# Antibody Fv design against KhpA

The target is the bacterial RNA-binding protein KhpA.

Target sequence: MQRRDGQRPPQRPPRRERPPIDPDLAMNRLATLVRYIAGQLVDDPDAIQVRARRRGRAVILRLSVPHDQLGKVIGREGKIARAIRTMLGIAAVRQGVHASLTIDDQIDAQPTATS

Starting Fv, numbered sequentially along each chain: VH: QVQLVQSGAEVKKPGASVKVSCKASGYTFTDHFISWVRQAPGQGLEWMGVIAIVLAYDYAQKLQGRVTMTTDTSTSTAYMELRSLRSDDTAVYYCARTEQGGFDVWGQGTTVTVSS VL: DIQMTQSPSSLSASVGDRVTITCRASEDIYDDVSWYQQKPGKAPKLLIYAASYKATGVPSRFSGSGSGTDFTLTISSLQPEDFATYYCQQNFYDYTFGQGTKLEIK

All structures and outcomes described here are model predictions, not experimental measurements.

## Candidate 1

With tyrosine in place of light-chain Phe92, binding to the target is predicted to be preserved. Either ring at this CDR-L3 position lies against target Arg55 and Gly56, and the main-chain hydrogen bond with Gly56 persists. The added hydroxyl appears to offer nothing. A main-chain hydrogen bond between heavy-chain Thr71 and target Thr114 disappears without evident cost. The starting design remains the parent, the best design so far and the base for the next candidate.

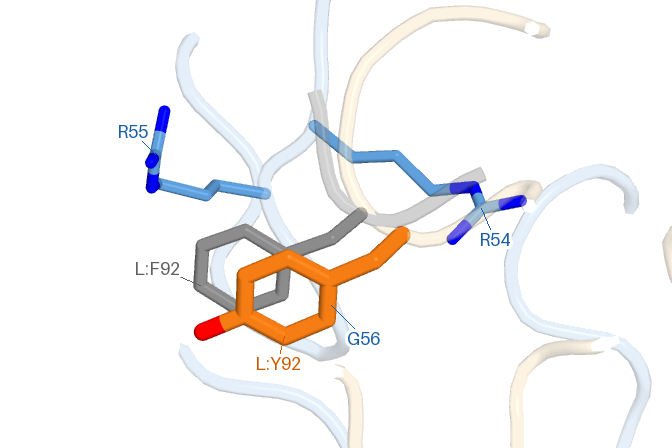
Tyrosine (new side chain, orange) in place of light-chain Phe92 (old side chain, gray), with target Arg54, Arg55 and Gly56 in blue. In every panel, a dashed line is a polar contact in that particular model; only those that persist from model to model count as bonds in the text.

## Candidate 2

For arginine in place of light-chain Tyr53, the computed binding verdict is unfavorable. The CDR-L2 tyrosine rests against a target loop at Arg18 and Pro19 and hydrogen-bonds to the backbone of Glu17 and Arg18. Arginine keeps only the proline contact. A flexible, positive side chain probably suits this arginine- and proline-rich stretch less well than a flat ring does.

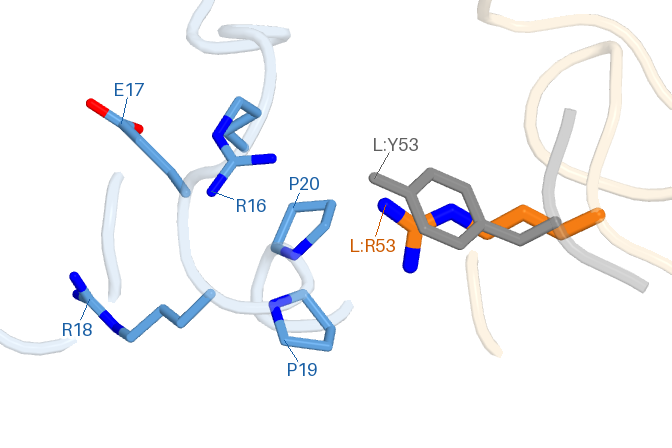
Arginine in place of light-chain Tyr53, with target Arg16 through Pro20.

## Candidate 3

Introduce methionine in place of heavy-chain Ala56, tryptophan in place of light-chain Phe92 and arginine in place of light-chain Tyr93, and the result is a large decline in predicted binding. In the parent, the alanine grazes the target strand from Val50 to Ala52, while both aromatic residues lean on target Arg55. The candidate cannot be placed reliably on the target, so its contacts are unknown. Repulsion between the new arginine and target Arg55 is plausible, but no single substitution can be blamed.

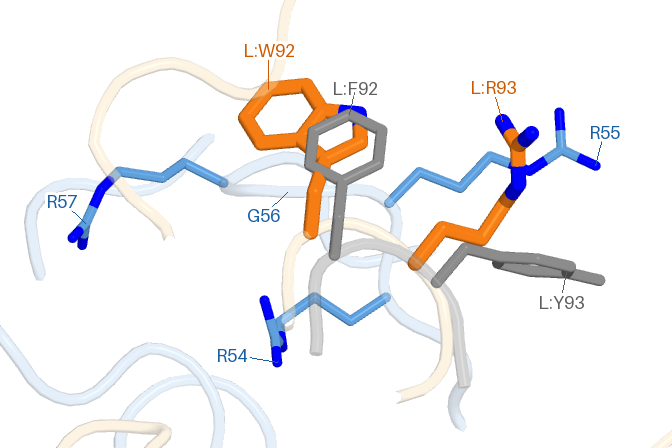
Tryptophan and arginine in place of light-chain Phe92 and Tyr93, with target Arg54 through Arg57.

## Candidate 4

With leucine in place of heavy-chain Tyr59, arginine in place of light-chain Tyr53 and threonine in place of light-chain Tyr95, modelled binding is impaired. The leucine gives up a marginal contact with target Gln110, and the arginine again retains only target Pro19. Threonine, probably too short to reach, loses the hydrogen bond that Tyr95 makes to target Asp24. The arginine is harmful by itself, so the cost of the other substitutions is unclear.

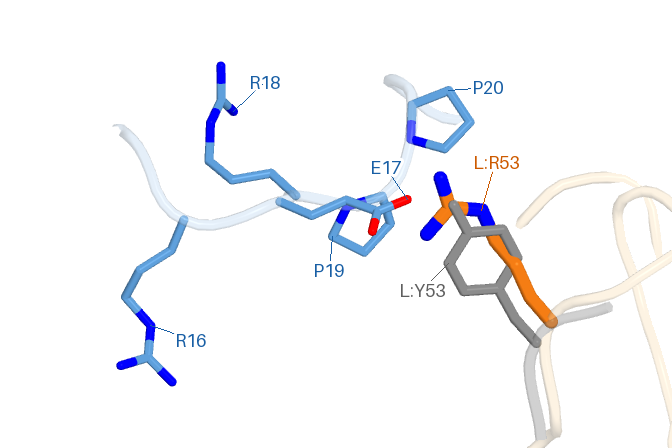
Arginine in place of light-chain Tyr53, beside the target segment from Arg16 to Pro20.

## Candidate 5

For leucine in place of heavy-chain Asp31 and threonine in place of light-chain Ser52, the predicted binding verdict is neutral. The CDR-H1 residue only skims target Leu25 and Asn28, whether charged or hydrophobic, and neither serine nor threonine in CDR-L2 holds a lasting contact. The Fv shifts on the target, but both positions seem peripheral. Neither substitution is kept.

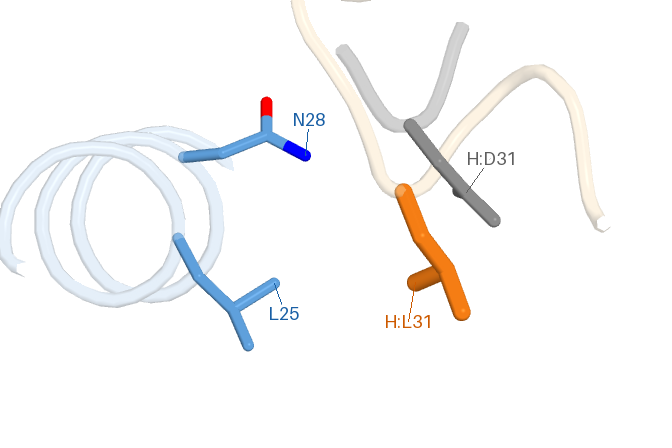
Leucine in place of heavy-chain Asp31, with target Leu25 and Asn28.

## Candidate 6

Put isoleucine in place of heavy-chain Leu55 and you get an improvement in predicted binding. The local contacts do not explain it: leucine in CDR-H2 sits against target Val50, whereas isoleucine only brushes Val50, Ala52 and Ala113. Elsewhere, light-chain Tyr49, Ala50 and Tyr53 close in on target Pro20, while Tyr53 stops packing against target Arg18. The beta-branched side chain may help indirectly, by altering how the Fv is seated. This candidate becomes the parent.

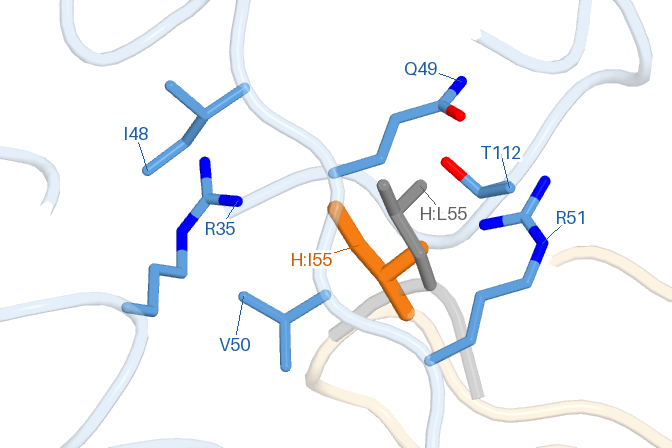
Isoleucine in place of heavy-chain Leu55, with target Arg35, Ile48 through Arg51, and Thr112.

## Candidate 7

With asparagine in place of heavy-chain Asp31, arginine in place of heavy-chain Tyr57 and tyrosine in place of light-chain Phe92, binding is expected to be preserved. The asparagine stays at the fringe near target Leu25, and the new tyrosine keeps the phenylalanine's contacts. The arginine reduces Tyr57's hydrogen bond and packing with target Gln110 to a faint touch, which suggests that this interaction matters little. The parent is unchanged.

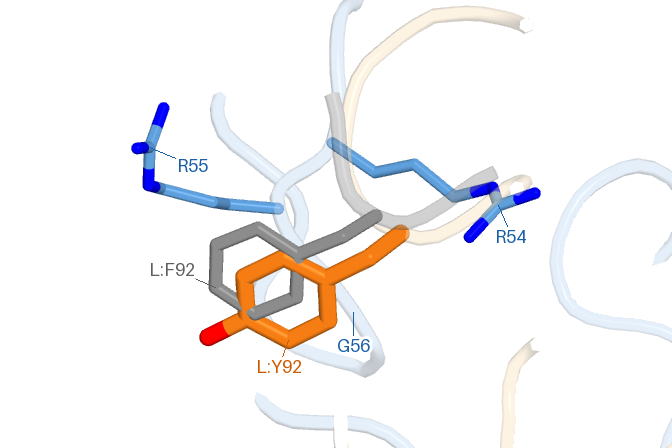
Tyrosine in place of light-chain Phe92, with target Arg54, Arg55 and Gly56.

## Candidate 8

For arginine in place of both heavy-chain Ile53 and light-chain Tyr93, the modelled binding verdict is unfavorable. The heavy-chain substitution removes only a glancing contact with target Ala113. In the light chain, Tyr93 hydrogen-bonds to target Arg53 and rests on Arg55. Arginine still lies against Arg55, but it loses the hydrogen bond and brings positive charges together. That is the likelier cause, although the substitutions are not tested separately.

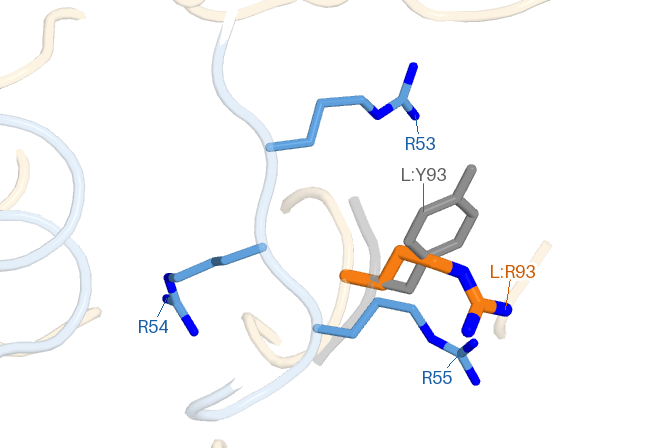
Arginine in place of light-chain Tyr93, with target Arg53, Arg54 and Arg55.

## Candidate 9

Introduce aspartate in place of light-chain Ser52 and tyrosine in place of light-chain Phe92, and there is no real shift in predicted binding. Aspartate forms a salt bridge with target Arg15, where serine has no stable partner, and the ring at position 92 keeps its contacts. An exposed ion pair at the interface rim may barely repay the cost of displacing water. Neither substitution is carried forward.

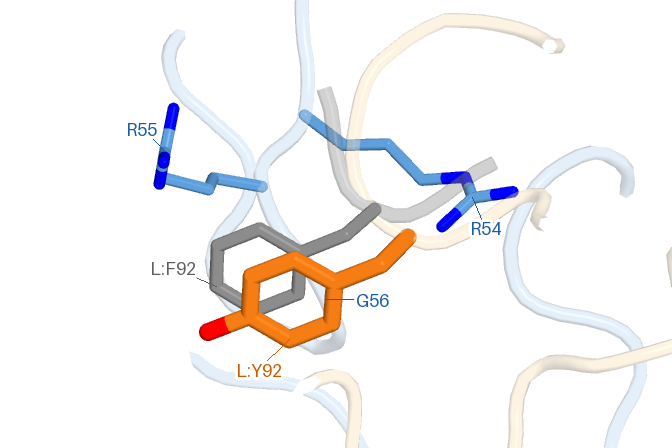
Tyrosine in place of light-chain Phe92, next to target Arg54 through Gly56.

## Candidate 10

With leucine in place of heavy-chain Glu99 and arginine in place of light-chain Phe92, computed binding is severely impaired. The CDR-H3 glutamate sits near target Asp22, so leucine removes a like-charge pairing. The arginine, however, replaces a ring lying on target Arg55 with a positive charge that could repel it. No trustworthy arrangement of the complex emerges, and either substitution or both could be responsible.

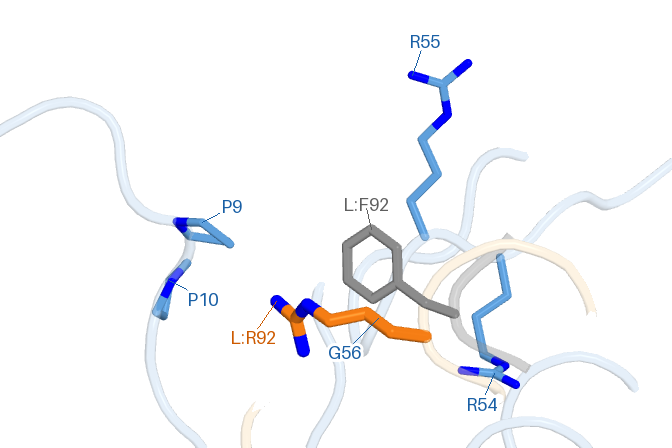
Arginine in place of light-chain Phe92, with target Pro9, Pro10 and Arg54 through Gly56.

## Candidate 11

For asparagine in place of light-chain Asp32 and tyrosine in place of light-chain Phe92, the predicted binding verdict is unfavorable. The CDR-L1 aspartate lightly contacts target Arg54 and Gly56, while asparagine reaches only Arg54. The tyrosine's contacts match those of phenylalanine, but light-chain Tyr49, Ala50 and Tyr53 all lose their packing against target Pro20. The negative charge near target Arg54 may help position the light chain.

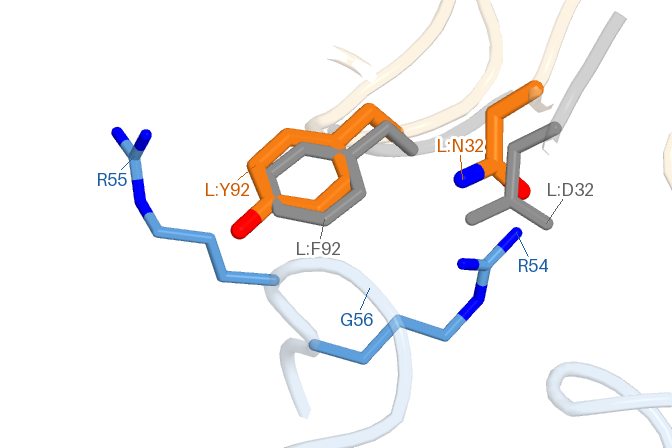
Asparagine and tyrosine in place of light-chain Asp32 and Phe92, with target Arg54 through Gly56.

## Candidate 12

Put tyrosine in place of light-chain Phe92, alone on the current parent, and predicted binding stays about level. Contacts with target Arg55 and Gly56 persist, and a new hydrogen bond from heavy-chain Thr73 to the backbone of target Ser115 brings no clear benefit. The parent stands. Candidate 11 differs from this one only by light-chain Asn32, which points to that substitution as the source of its decline.

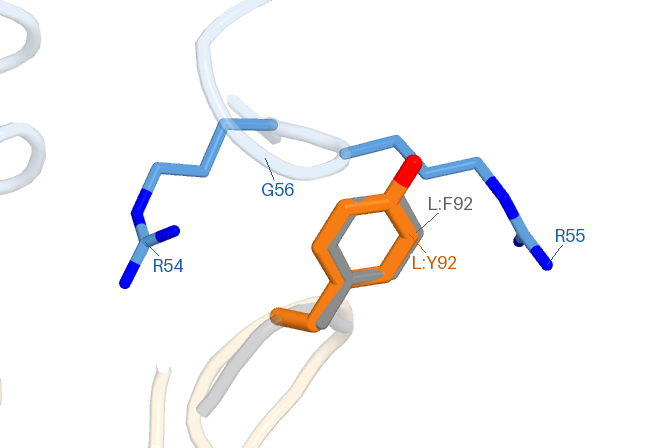
Tyrosine in place of light-chain Phe92, alongside target Arg54, Arg55 and Gly56.

## Candidate 13

With leucine in place of heavy-chain Tyr57, serine in place of heavy-chain Gly101 and aspartate in place of light-chain Tyr93, predicted binding is improved. The leucine lets go of target Gln110. In CDR-H3, where glycine only grazes target Asp22 and Asp24, serine adds a hydrogen bond to Asp24. The new aspartate stays against target Arg55 and exchanges tyrosine's hydrogen bond for salt bridges with Arg53 and Arg55.

Charge matching would fit both this result and the declines in candidates carrying light-chain Arg93, but the credit cannot be divided. All three substitutions pass into the new parent.

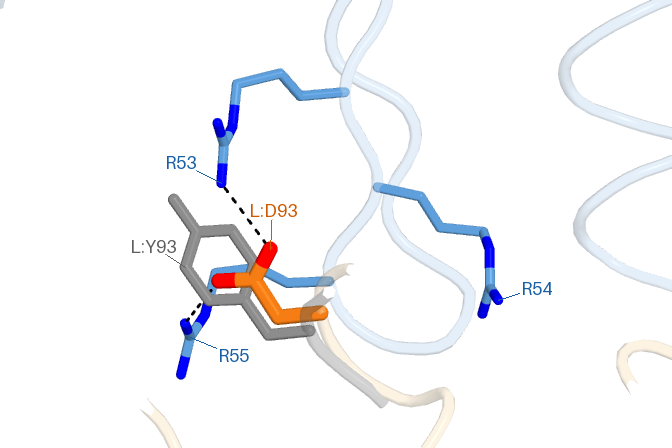
Aspartate in place of light-chain Tyr93, with target Arg53, Arg54 and Arg55.

## Candidate 14

For arginine in place of light-chain Ser52 and tryptophan in place of light-chain Phe92, the computed binding verdict is neutral. Arginine gives the otherwise unengaged position a salt bridge with target Glu17, so either charge finds a partner here without evident gain. Tryptophan reproduces phenylalanine's contacts with target Arg55 and Gly56, suggesting room for a larger ring. The parent is retained.

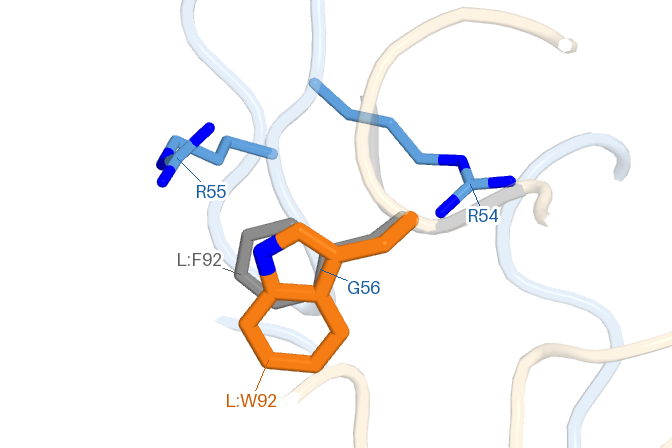
Tryptophan in place of light-chain Phe92, with target Arg54 through Gly56.

## Candidate 15

Introduce glycine in place of heavy-chain Val54, tyrosine in place of light-chain Phe92 and serine in place of light-chain Tyr95, and you get a steep decline in modelled binding. Valine nestles against the target helix at Ala31, Thr32 and Arg35, whereas glycine offers only a backbone hydrogen bond to Arg35. Serine, like threonine earlier, loses the hydrogen bond to target Asp24. Since tyrosine at light-chain 92 is tolerated in earlier parents, one or both of the shortened side chains probably account for the drop.

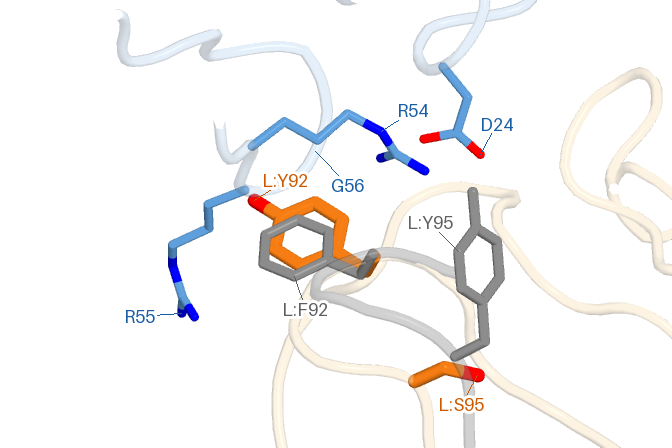
Tyrosine and serine in place of light-chain Phe92 and Tyr95, with target Asp24 and Arg54 through Gly56.

## Candidate 16

With isoleucine in place of heavy-chain Ala56 and leucine in place of light-chain Asp94, binding is predicted to improve. The alanine contacts target Arg51 and pairs its backbone with Val50. Isoleucine instead fits against target Met27 and Ala52, and neighbouring heavy-chain Ile55 trades packing on Ala52 for a main-chain hydrogen bond with it. In CDR-L3, leucine lies along target Arg53, which the aspartate hardly reaches. Better nonpolar contact at either site could explain the gain, and both substitutions join the parent.

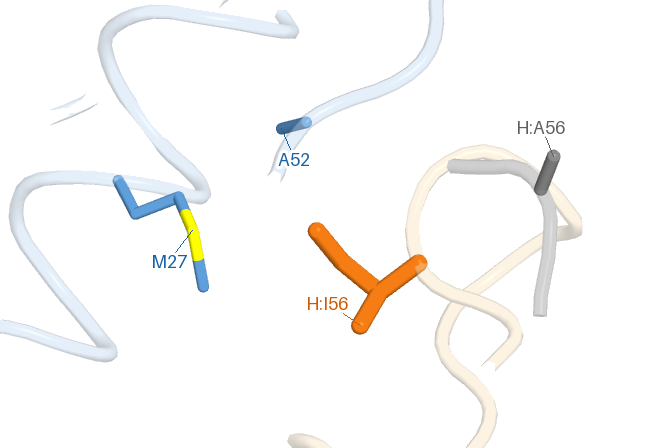
Isoleucine in place of heavy-chain Ala56, with the previous binder overlaid on the new pose beside target Met27 and Ala52.

## Candidate 17

For leucine in place of light-chain Lys54, the predicted binding verdict is neutral. Neither side chain at this CDR-L2 position engages the target consistently, which probably explains why removing the charge matters so little. The parent keeps its lysine.

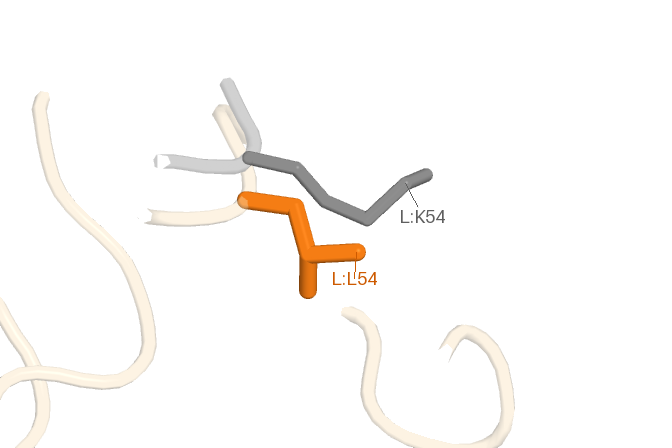
Leucine in place of light-chain Lys54, with no target residue near enough to show.

## Candidate 18

Introduce glutamate in place of heavy-chain Asp31, asparagine in place of heavy-chain Gln100 and tyrosine in place of light-chain Phe92, and computed binding stays about the same. The longer acid still only brushes target Leu25 and Asn28. Heavy-chain position 100 hydrogen-bonds to target Asp22 through its backbone, so the bond survives the shorter side chain. The tyrosine again mimics phenylalanine. None of these is kept.

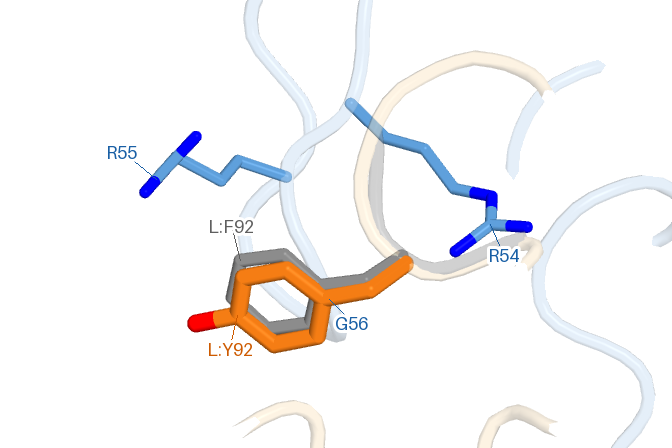
Tyrosine in place of light-chain Phe92, near target Arg54, Arg55 and Gly56.

## The final design

Candidate 16 is the best design overall, with predicted binding far better than that of the starting Fv and a confidently modelled interface. It carries heavy-chain Ile55, Ile56, Leu57 and Ser101, with light-chain Asp93 and Leu94.

Final sequence: VH: QVQLVQSGAEVKKPGASVKVSCKASGYTFTDHFISWVRQAPGQGLEWMGVIAIVIILDYAQKLQGRVTMTTDTSTSTAYMELRSLRSDDTAVYYCARTEQSGFDVWGQGTTVTVSS VL: DIQMTQSPSSLSASVGDRVTITCRASEDIYDDVSWYQQKPGKAPKLLIYAASYKATGVPSRFSGSGSGTDFTLTISSLQPEDFATYYCQQNFDLYTFGQGTKLEIK

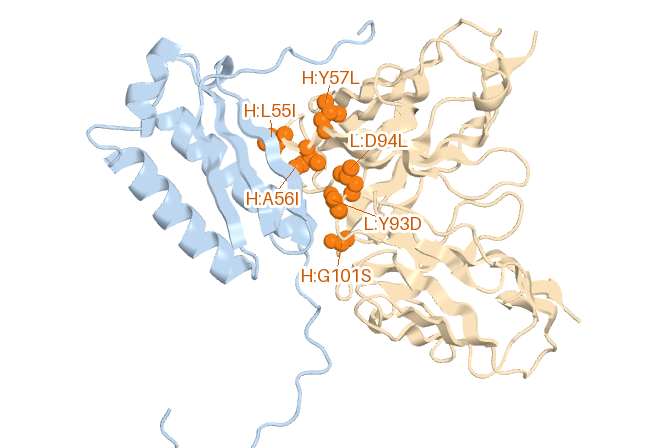
The whole final complex, with the target in pale blue, the binder in pale orange and side chains that differ from the start as orange spheres.

## What KhpA wants from a binder

Along the target's basic strand, Arg53 to Arg55, the predictions favor acidic side chains combined with nonpolar packing. Light-chain Glu27 and Asp93 and heavy-chain Asp58 form salt bridges there, and light-chain Asp32 is worth keeping despite its light contact. Packing comes from light-chain Leu94 and an aromatic ring at light-chain 92, where phenylalanine, tyrosine and tryptophan all appear acceptable.

At target Asp22 and Asp24, the favored partners are hydrogen-bond donors: heavy-chain Ser101, the backbone of heavy-chain Gln100 and light-chain Tyr95. The target helix and adjacent strand, around Met27, Ala31 and Ala52, are best matched by heavy-chain Phe33 and beta-branched hydrophobic residues at heavy-chain 54 to 56. Target Pro20 is covered by light-chain Tyr49, Ala50 and Tyr53.

The predictions disfavor arginine at light-chain 53 and asparagine at light-chain 32. On the weaker evidence of combined substitutions, they also argue against arginine at light-chain 92 or 93 and against shrinking heavy-chain Val54 or light-chain Tyr95. They show little to gain at heavy-chain 31 or light-chain 52 and 54.